# Side-chain replacements in an antibody Fv against an AraC-type protein

The target, an AraC-type DNA-binding protein from Chitinophagaceae: MDRVFQFTIDNFRDPISLPQVAEIACMSVPAFCNYFKRSTKKTYIDFLNEIRIGCACNLLLETQQTVLDICYESGYNTMANFHKQFLKVKGRTPLQYRKAFE

The starting Fv: VH: EVQLVESGGGLVQPGRSLRLSCAASGFDFSKKIMHWARQVPGKGLEWVSGIGSKGGSAEYADSVKGRFAMSRDNAKNSLYLEMNSLRTEDTALYYCAKQTGGSGGFDFEVLDVWGQGTTVTVSS VL: DIQMTQSPSSLSASVGDRVTITCRASQSIFIFLSWYQQKPGKAPKLLINSASFLQSGVPPWFSGSGSGTDFTLTISSLQPEDFATYYCQQTQGLSFTFGQGTKVEIK

The site is mostly helical. It includes hydrophobic patches around Phe5, Ile9 and Ile51 and around Leu61, Tyr97 and Phe101, along with charged residues such as Glu50, Glu62 and Lys90. Binder residues are marked VH or VL, unmarked residues belong to the target, and numbering is sequential along each chain.

All structures and the effects of all replacements are inferred by computation, not measured.

## VH S103R and VL F30K/S52V

What do two positive charges and a valine do for the starting design?

Prediction: Together they are helpful, and this variant becomes the current lead. VL Val52 rests against Phe5, which serine only grazed. VL Lys30 keeps the phenylalanine's contacts with Glu50 and Val89, plausibly suiting the acidic neighbor. VH Arg103 finds no stable partner. The individual contributions cannot be separated.

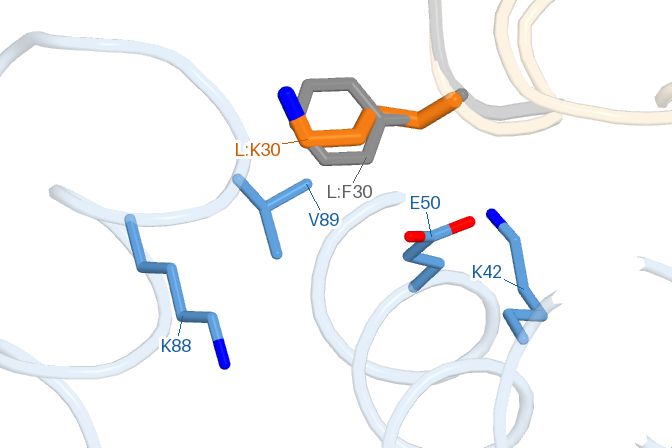
VL F30K beside Glu50 and Val89, with the old side chain gray, the new one orange and target residues blue. These views use one predicted model apiece and draw its polar contacts as dashes; the text follows the consensus of the predictions, so the two can differ.

## VL T91E

Is an acid welcome beside Lys90?

Prediction: It is harmful. VL Glu91 forms a salt bridge with Lys90 in place of threonine's backbone hydrogen bond. However, VL Ile31 loses Ile51, VL Phe32 loses Gly54, and VL Gln92 loses its bond to Val89. The charge pair seems to cost more in nearby fit than it returns.

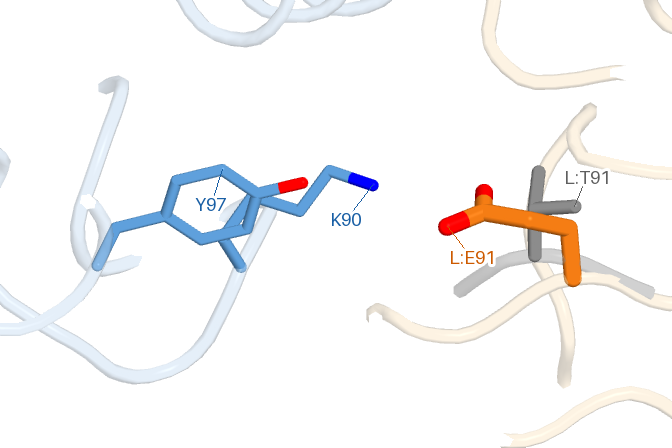
VL T91E with Lys90 and Tyr97.

## VH S57K/E109K

What happens when lysines replace a serine and a salt-bridging glutamate?

Prediction: Binding is expected to improve, and both lysines join the current lead. VH Lys57 trades serine's hydrogen bonds for packing along Ala100, Phe101 and Glu102, where a positive charge may suit the acidic chain end. VH Lys109 gives up glutamate's salt bridge to Lys90 and hydrogen bond to Tyr97, so these are evidently dispensable in this combination.

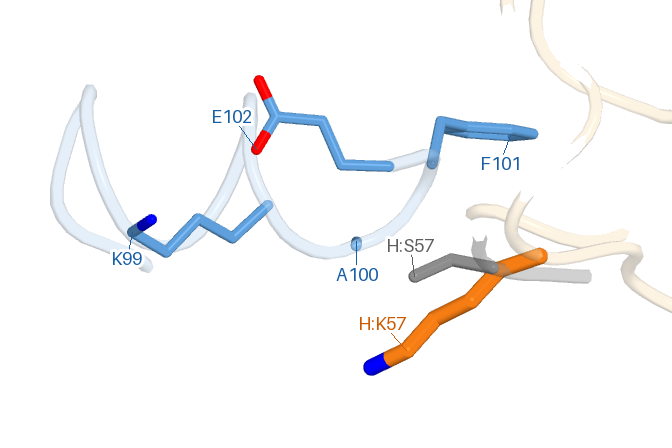
VH S57K with Lys99, Ala100, Phe101 and Glu102.

## VH T100D and VL V52G

How does the lead respond to adding an acid and removing a side chain?

Prediction: The pair is strongly deleterious. VL Val52 covered Phe5 and Phe47, and glycine holds neither. VH Asp100, like threonine, only brushes the target, but places a negative charge near Glu62. Lost hydrophobic contact and repulsion are both plausible causes.

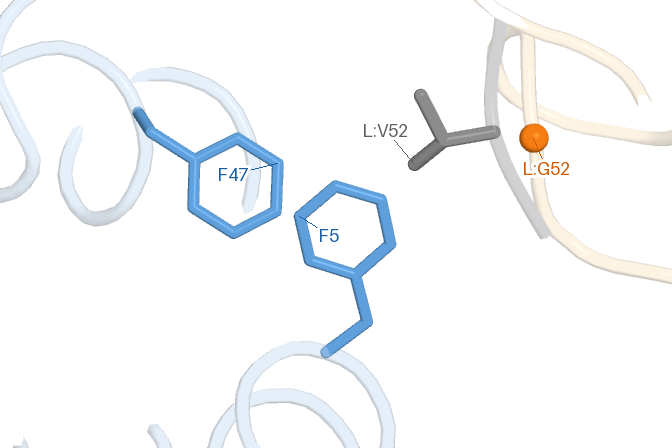
VL V52G with Phe5 and Phe47.

## VH K57L and VL F32N

Can leucine stand in for lysine while asparagine replaces an aromatic ring?

Prediction: This variant is very harmful. The complex can no longer be modelled reliably, so its contacts are unknown. Previously VH Lys57 lay along Ala100 to Glu102, and VL Phe32 against Gly54, Val89 and Lys90. Either loss could be responsible.

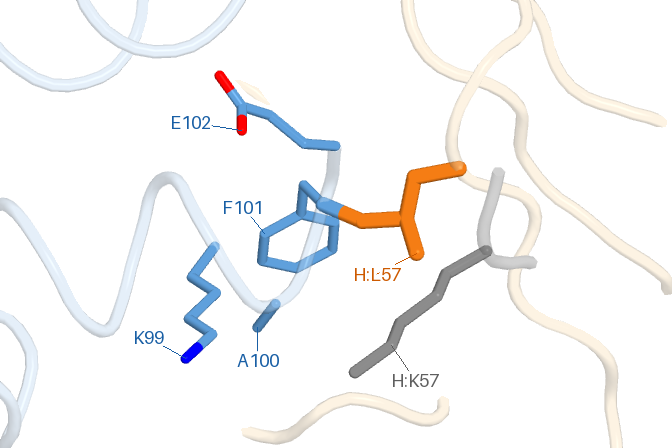
VH K57L with Lys99, Ala100, Phe101 and Glu102.

## VH G101S/F106H and VL Q92D

Do three more polar side chains suit this surface?

Prediction: They are expected to impair binding. VH Ser101 adds a hydrogen bond to Glu62, and VL Asp92 forms a salt bridge with Lys90 but loses glutamine's bond to the Val89 backbone. VH His106 keeps Ile9 while dropping phenylalanine's contact with Ile51. The polar gains apparently fail to cover the losses.

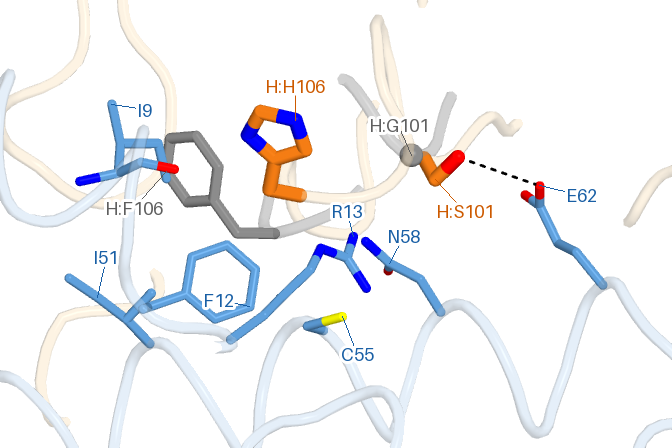
VH F106H and G101S with Ile9, Ile51 and Glu62.

## VH G104V and VL F32E

What follows from valine in CDR-H3 and glutamate in CDR-L1?

Prediction: The effect is strongly deleterious. VL Glu32 pairs with Lys90 but abandons the ring's packing against Gly54, Val89 and Lys90. VH Val104 loses glycine's backbone hydrogen bond to Arg13, perhaps because a branched residue restricts the loop.

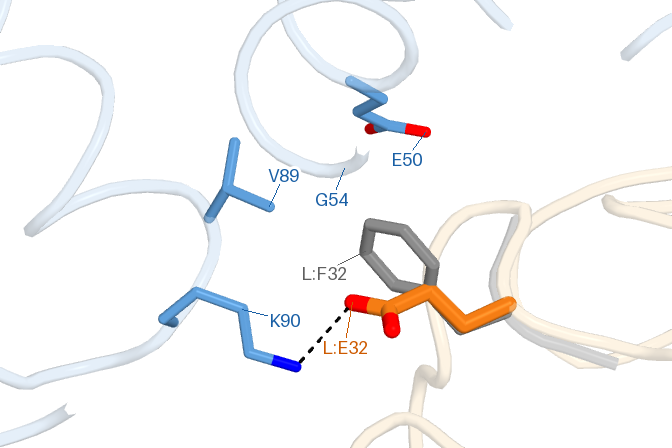
VL F32E with Gly54, Val89 and Lys90.

## VH I33P

Can proline do the job of isoleucine in CDR-H1?

Prediction: The replacement is harmful. VH Ile33 sat against Leu61, whereas proline only skims Leu61 and Glu62. VH Lys32 gains a salt bridge to Glu62, but VH Lys57 loses Phe101. Proline's shorter reach and constrained backbone probably fit this spot less well.

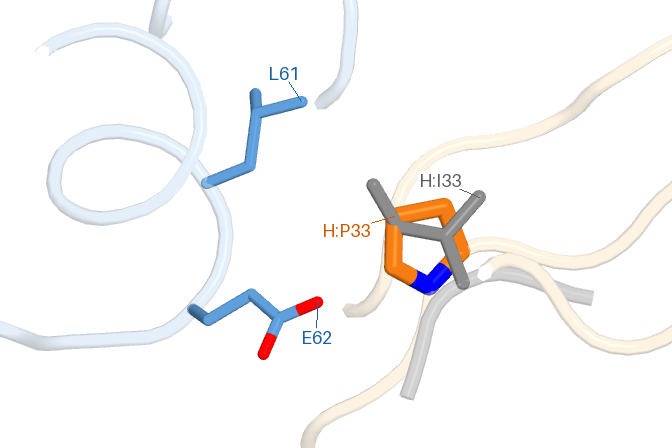
VH I33P with Leu61 and Glu62.

## VH K31N and VL F53L

What if a lysine becomes neutral and a phenylalanine becomes aliphatic?

Prediction: Binding is modelled as impaired. VL Phe53 spanned Phe5, Ile9, Phe47 and Ile51, while leucine reaches only Phe5 and Ile9. VH residue 31 stays marginal to Glu62 either way. Reduced hydrophobic coverage is the visible explanation, though the lost charge may also matter.

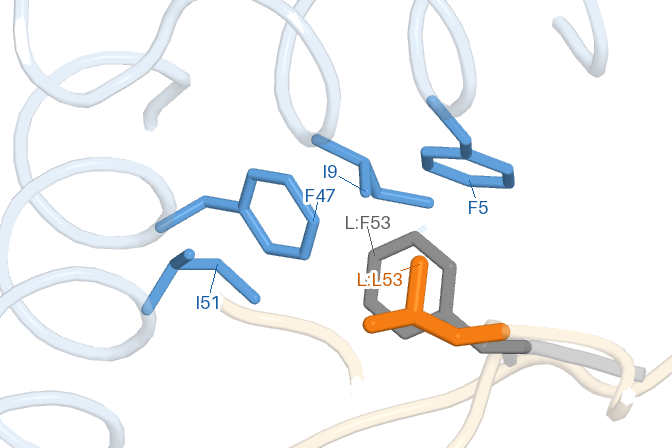
VL F53L with Phe5, Ile9, Phe47 and Ile51.

## VL F32W

How does a larger ring fare at VL position 32?

Prediction: Tryptophan is very harmful. It retains Gly54 and Lys90 but exchanges Val89 for Glu50, and VL Gln92 loses a hydrogen bond to Lys90. Glycine leaves a shallow space on a helix, and this one seems sized for a phenyl ring.

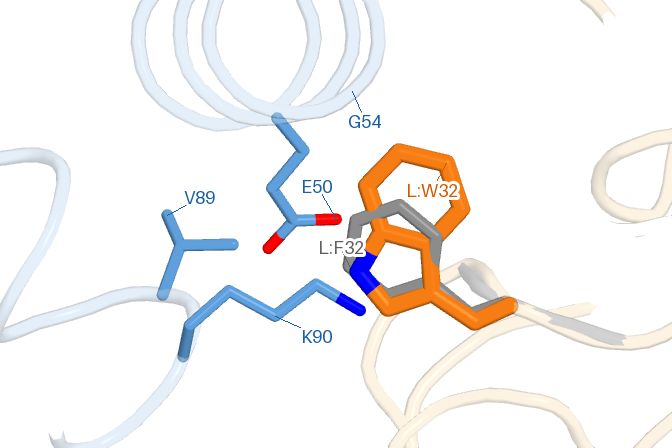
VL F32W with Glu50, Gly54, Val89 and Lys90.

## VL V52L

Does one extra carbon matter beside Phe5 and Phe47?

Prediction: Leucine is deleterious. It touches the same aromatic residues as valine, and the only loss is a distant hydrogen bond from VH Lys54 to Gln64. The local contacts do not explain the result.

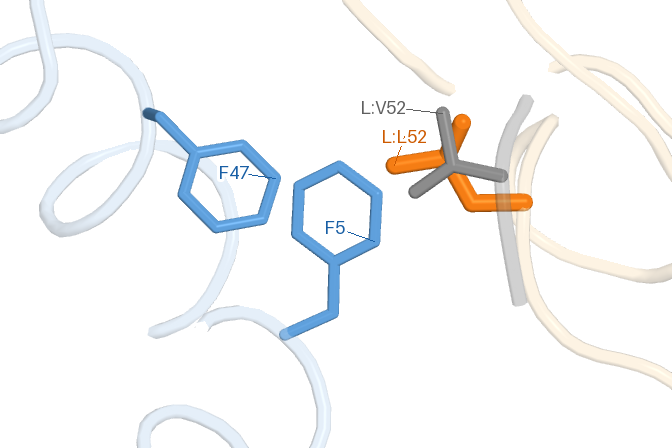
VL V52L with Phe5 and Phe47.

## VH G50D/R103K

What comes of changing two residues that make little contact?

Prediction: The combination is expected to impair binding severely. VH Lys103 loses arginine's faint contact with Ile9. VH Asp50 remains at the fringe of Phe101, but VH Lys57 and VH Glu59 both lose their hold on that ring. An acid replacing glycine may disturb CDR-H2, although it is not tested alone.

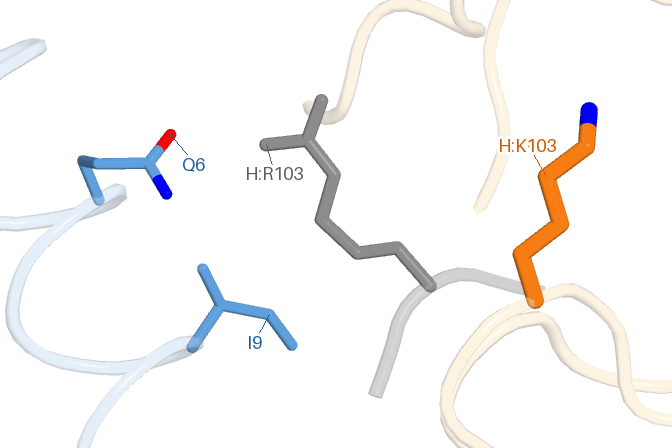
VH R103K with Gln6 and Ile9.

## VH K109L

How does leucine compare with lysine in CDR-H3?

Prediction: It is strongly beneficial, giving a new current lead. Lysine hovered near Asn58, Leu61, Tyr97 and Phe101. VH Leu109 settles against Cys57 and makes a backbone hydrogen bond to Asn58, while VH Phe108 gains Phe12 and Ile51. A compact nonpolar side chain probably lets the loop seat more closely in these largely hydrophobic surroundings.

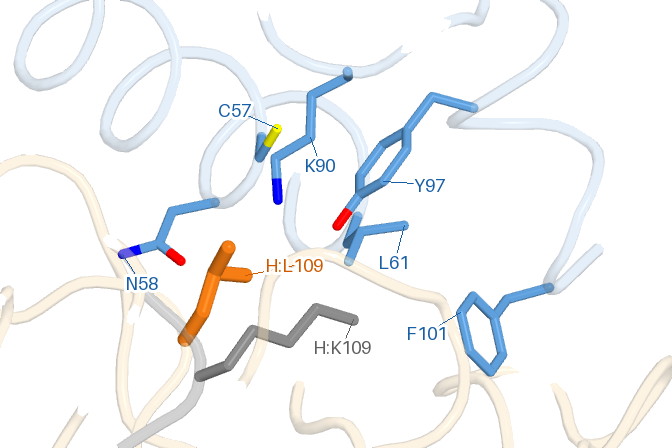
VH K109L with Cys57, Asn58, Leu61, Tyr97 and Phe101.

## VH S53V/F106H

What does histidine at VH position 106 do when paired with a CDR-H2 valine?

Prediction: The pair is helpful, and the current lead takes both. VH Val53 presses against Glu62, whereas serine only grazed Leu61. VH Ile33 gains a backbone hydrogen bond to Glu62 as VH Lys32 loses its salt bridge there. VH His106 keeps Ile9 and adds Asp10, plausibly suiting a boundary between nonpolar and acidic surface. Since F106H also appeared in a harmful variant, its own effect remains uncertain.

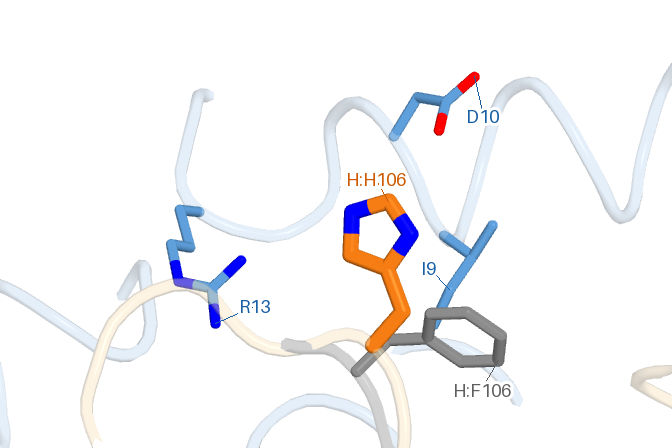
VH F106H with Ile9, Asp10 and Arg13.

## VH F108L/L109W and VL F53Y

What happens if CDR-H3 shifts its bulk along one position and CDR-L2 gains a hydroxyl?

Prediction: These replacements are deleterious together. VH Leu108 keeps Asn58 but loses the ring's contacts with Phe12, Gly54 and Cys55. VH Trp109 reaches Leu61, Tyr97 and Phe101, leaving Cys57 and Asn58. VL Tyr53 preserves its packing and adds a hydrogen bond to the Phe5 backbone. The loosened grip on the Gly54–Asn58 stretch is a likely cause.

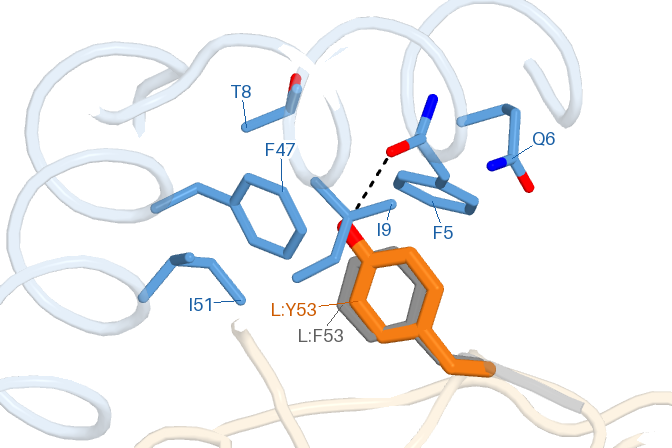
VL F53Y with Phe5, Ile9, Phe47 and Ile51.

## VH G104H and VL Q92D

How does aspartate at VL position 92 fare alongside a new histidine?

Prediction: The variant is harmful. VL Asp92 again gains a salt bridge to Lys90 and loses glutamine's bond to Val89, while VL Phe32 and VL Thr91 both let go of Lys90. VH His104, like glycine, scarcely meets Arg13. The acid may unsettle its neighbors, but it is never tested alone.

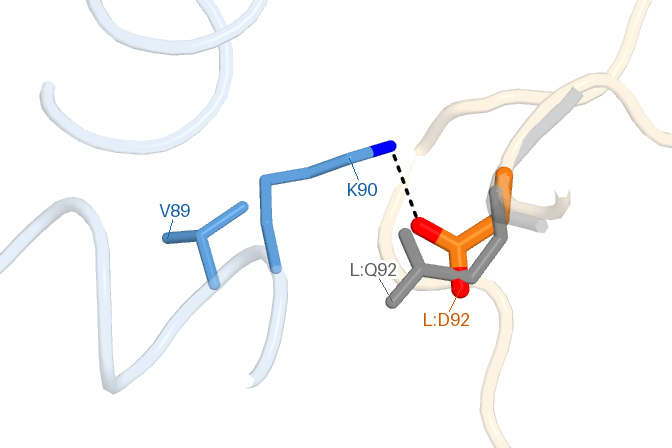
VL Q92D with Val89 and Lys90.

## VH K31S/G52L/G104Y

What results from enlarging two glycines and shortening a lysine?

Prediction: Binding is expected to be greatly impaired. VH Leu52 gains packing against Leu61 and Phe101, but VH Ile33 loses its bond to Glu62, VH Val53 loses Glu62, and VH Lys57 loses Ala100. VH Ser31 and VH Tyr104 remain peripheral. The leucine may wedge its neighbors away, or the glycines may be needed for loop shape.

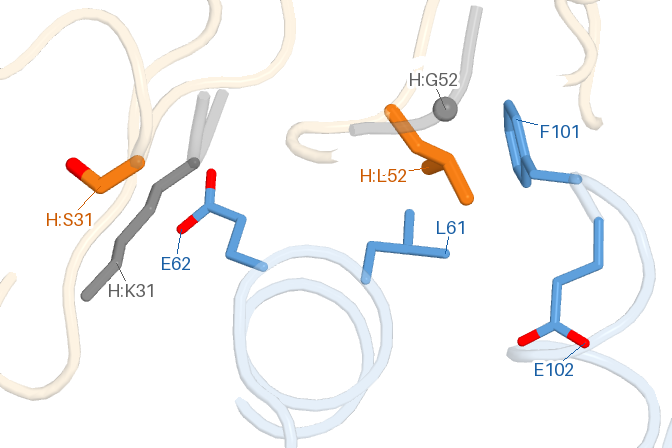
VH G52L and K31S with Leu61, Glu62 and Phe101.

## What this target asks of a binder

The best design overall carries VH S53V/S57K/S103R/F106H/E109L and VL F30K/S52V. It is predicted to bind far better than the start, with a confidently modelled interface.

Its sequence: VH: EVQLVESGGGLVQPGRSLRLSCAASGFDFSKKIMHWARQVPGKGLEWVSGIGVKGGKAEYADSVKGRFAMSRDNAKNSLYLEMNSLRTEDTALYYCAKQTGGRGGHDFLVLDVWGQGTTVTVSS VL: DIQMTQSPSSLSASVGDRVTITCRASQSIKIFLSWYQQKPGKAPKLLINSAVFLQSGVPPWFSGSGSGTDFTLTISSLQPEDFATYYCQQTQGLSFTFGQGTKVEIK

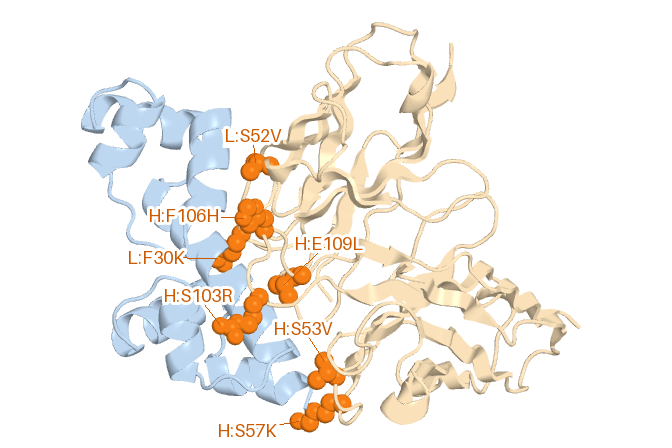
The final complex, with the target pale blue, the binder pale orange and the changed side chains as orange spheres.

The predictions favor well-fitted hydrophobic side chains at the center: leucine at VH 109 against Cys57, phenylalanine at VL 32 over Gly54 and Val89, and isoleucine at VH 33 against Leu61. Valine is preferred at VL 52, beside Phe5 and Phe47. Evidence from combined replacements also supports keeping the rings at VH 108 and VL 53, and VL Leu94 covers Tyr97 and Phe101.

Around that center, the favored design places VL Lys30 by Glu50, VH Lys57 by Glu102, VH His106 by Asp10 and VH Val53 against Glu62. VH Arg103 forms a salt bridge with Glu73 in the final model. None of these is tested singly.

The predictions disfavor acids at VL 32, 91 and 92: each forms a salt bridge with Lys90, yet every such variant fares worse, and neutral VL Thr91 and VL Gln92 already hydrogen-bond there. They also disfavor tryptophan at VL 32, leucine at VL 52, proline at VH 33 and, less certainly, replacing the glycines at VH 50, 52, 101 and 104.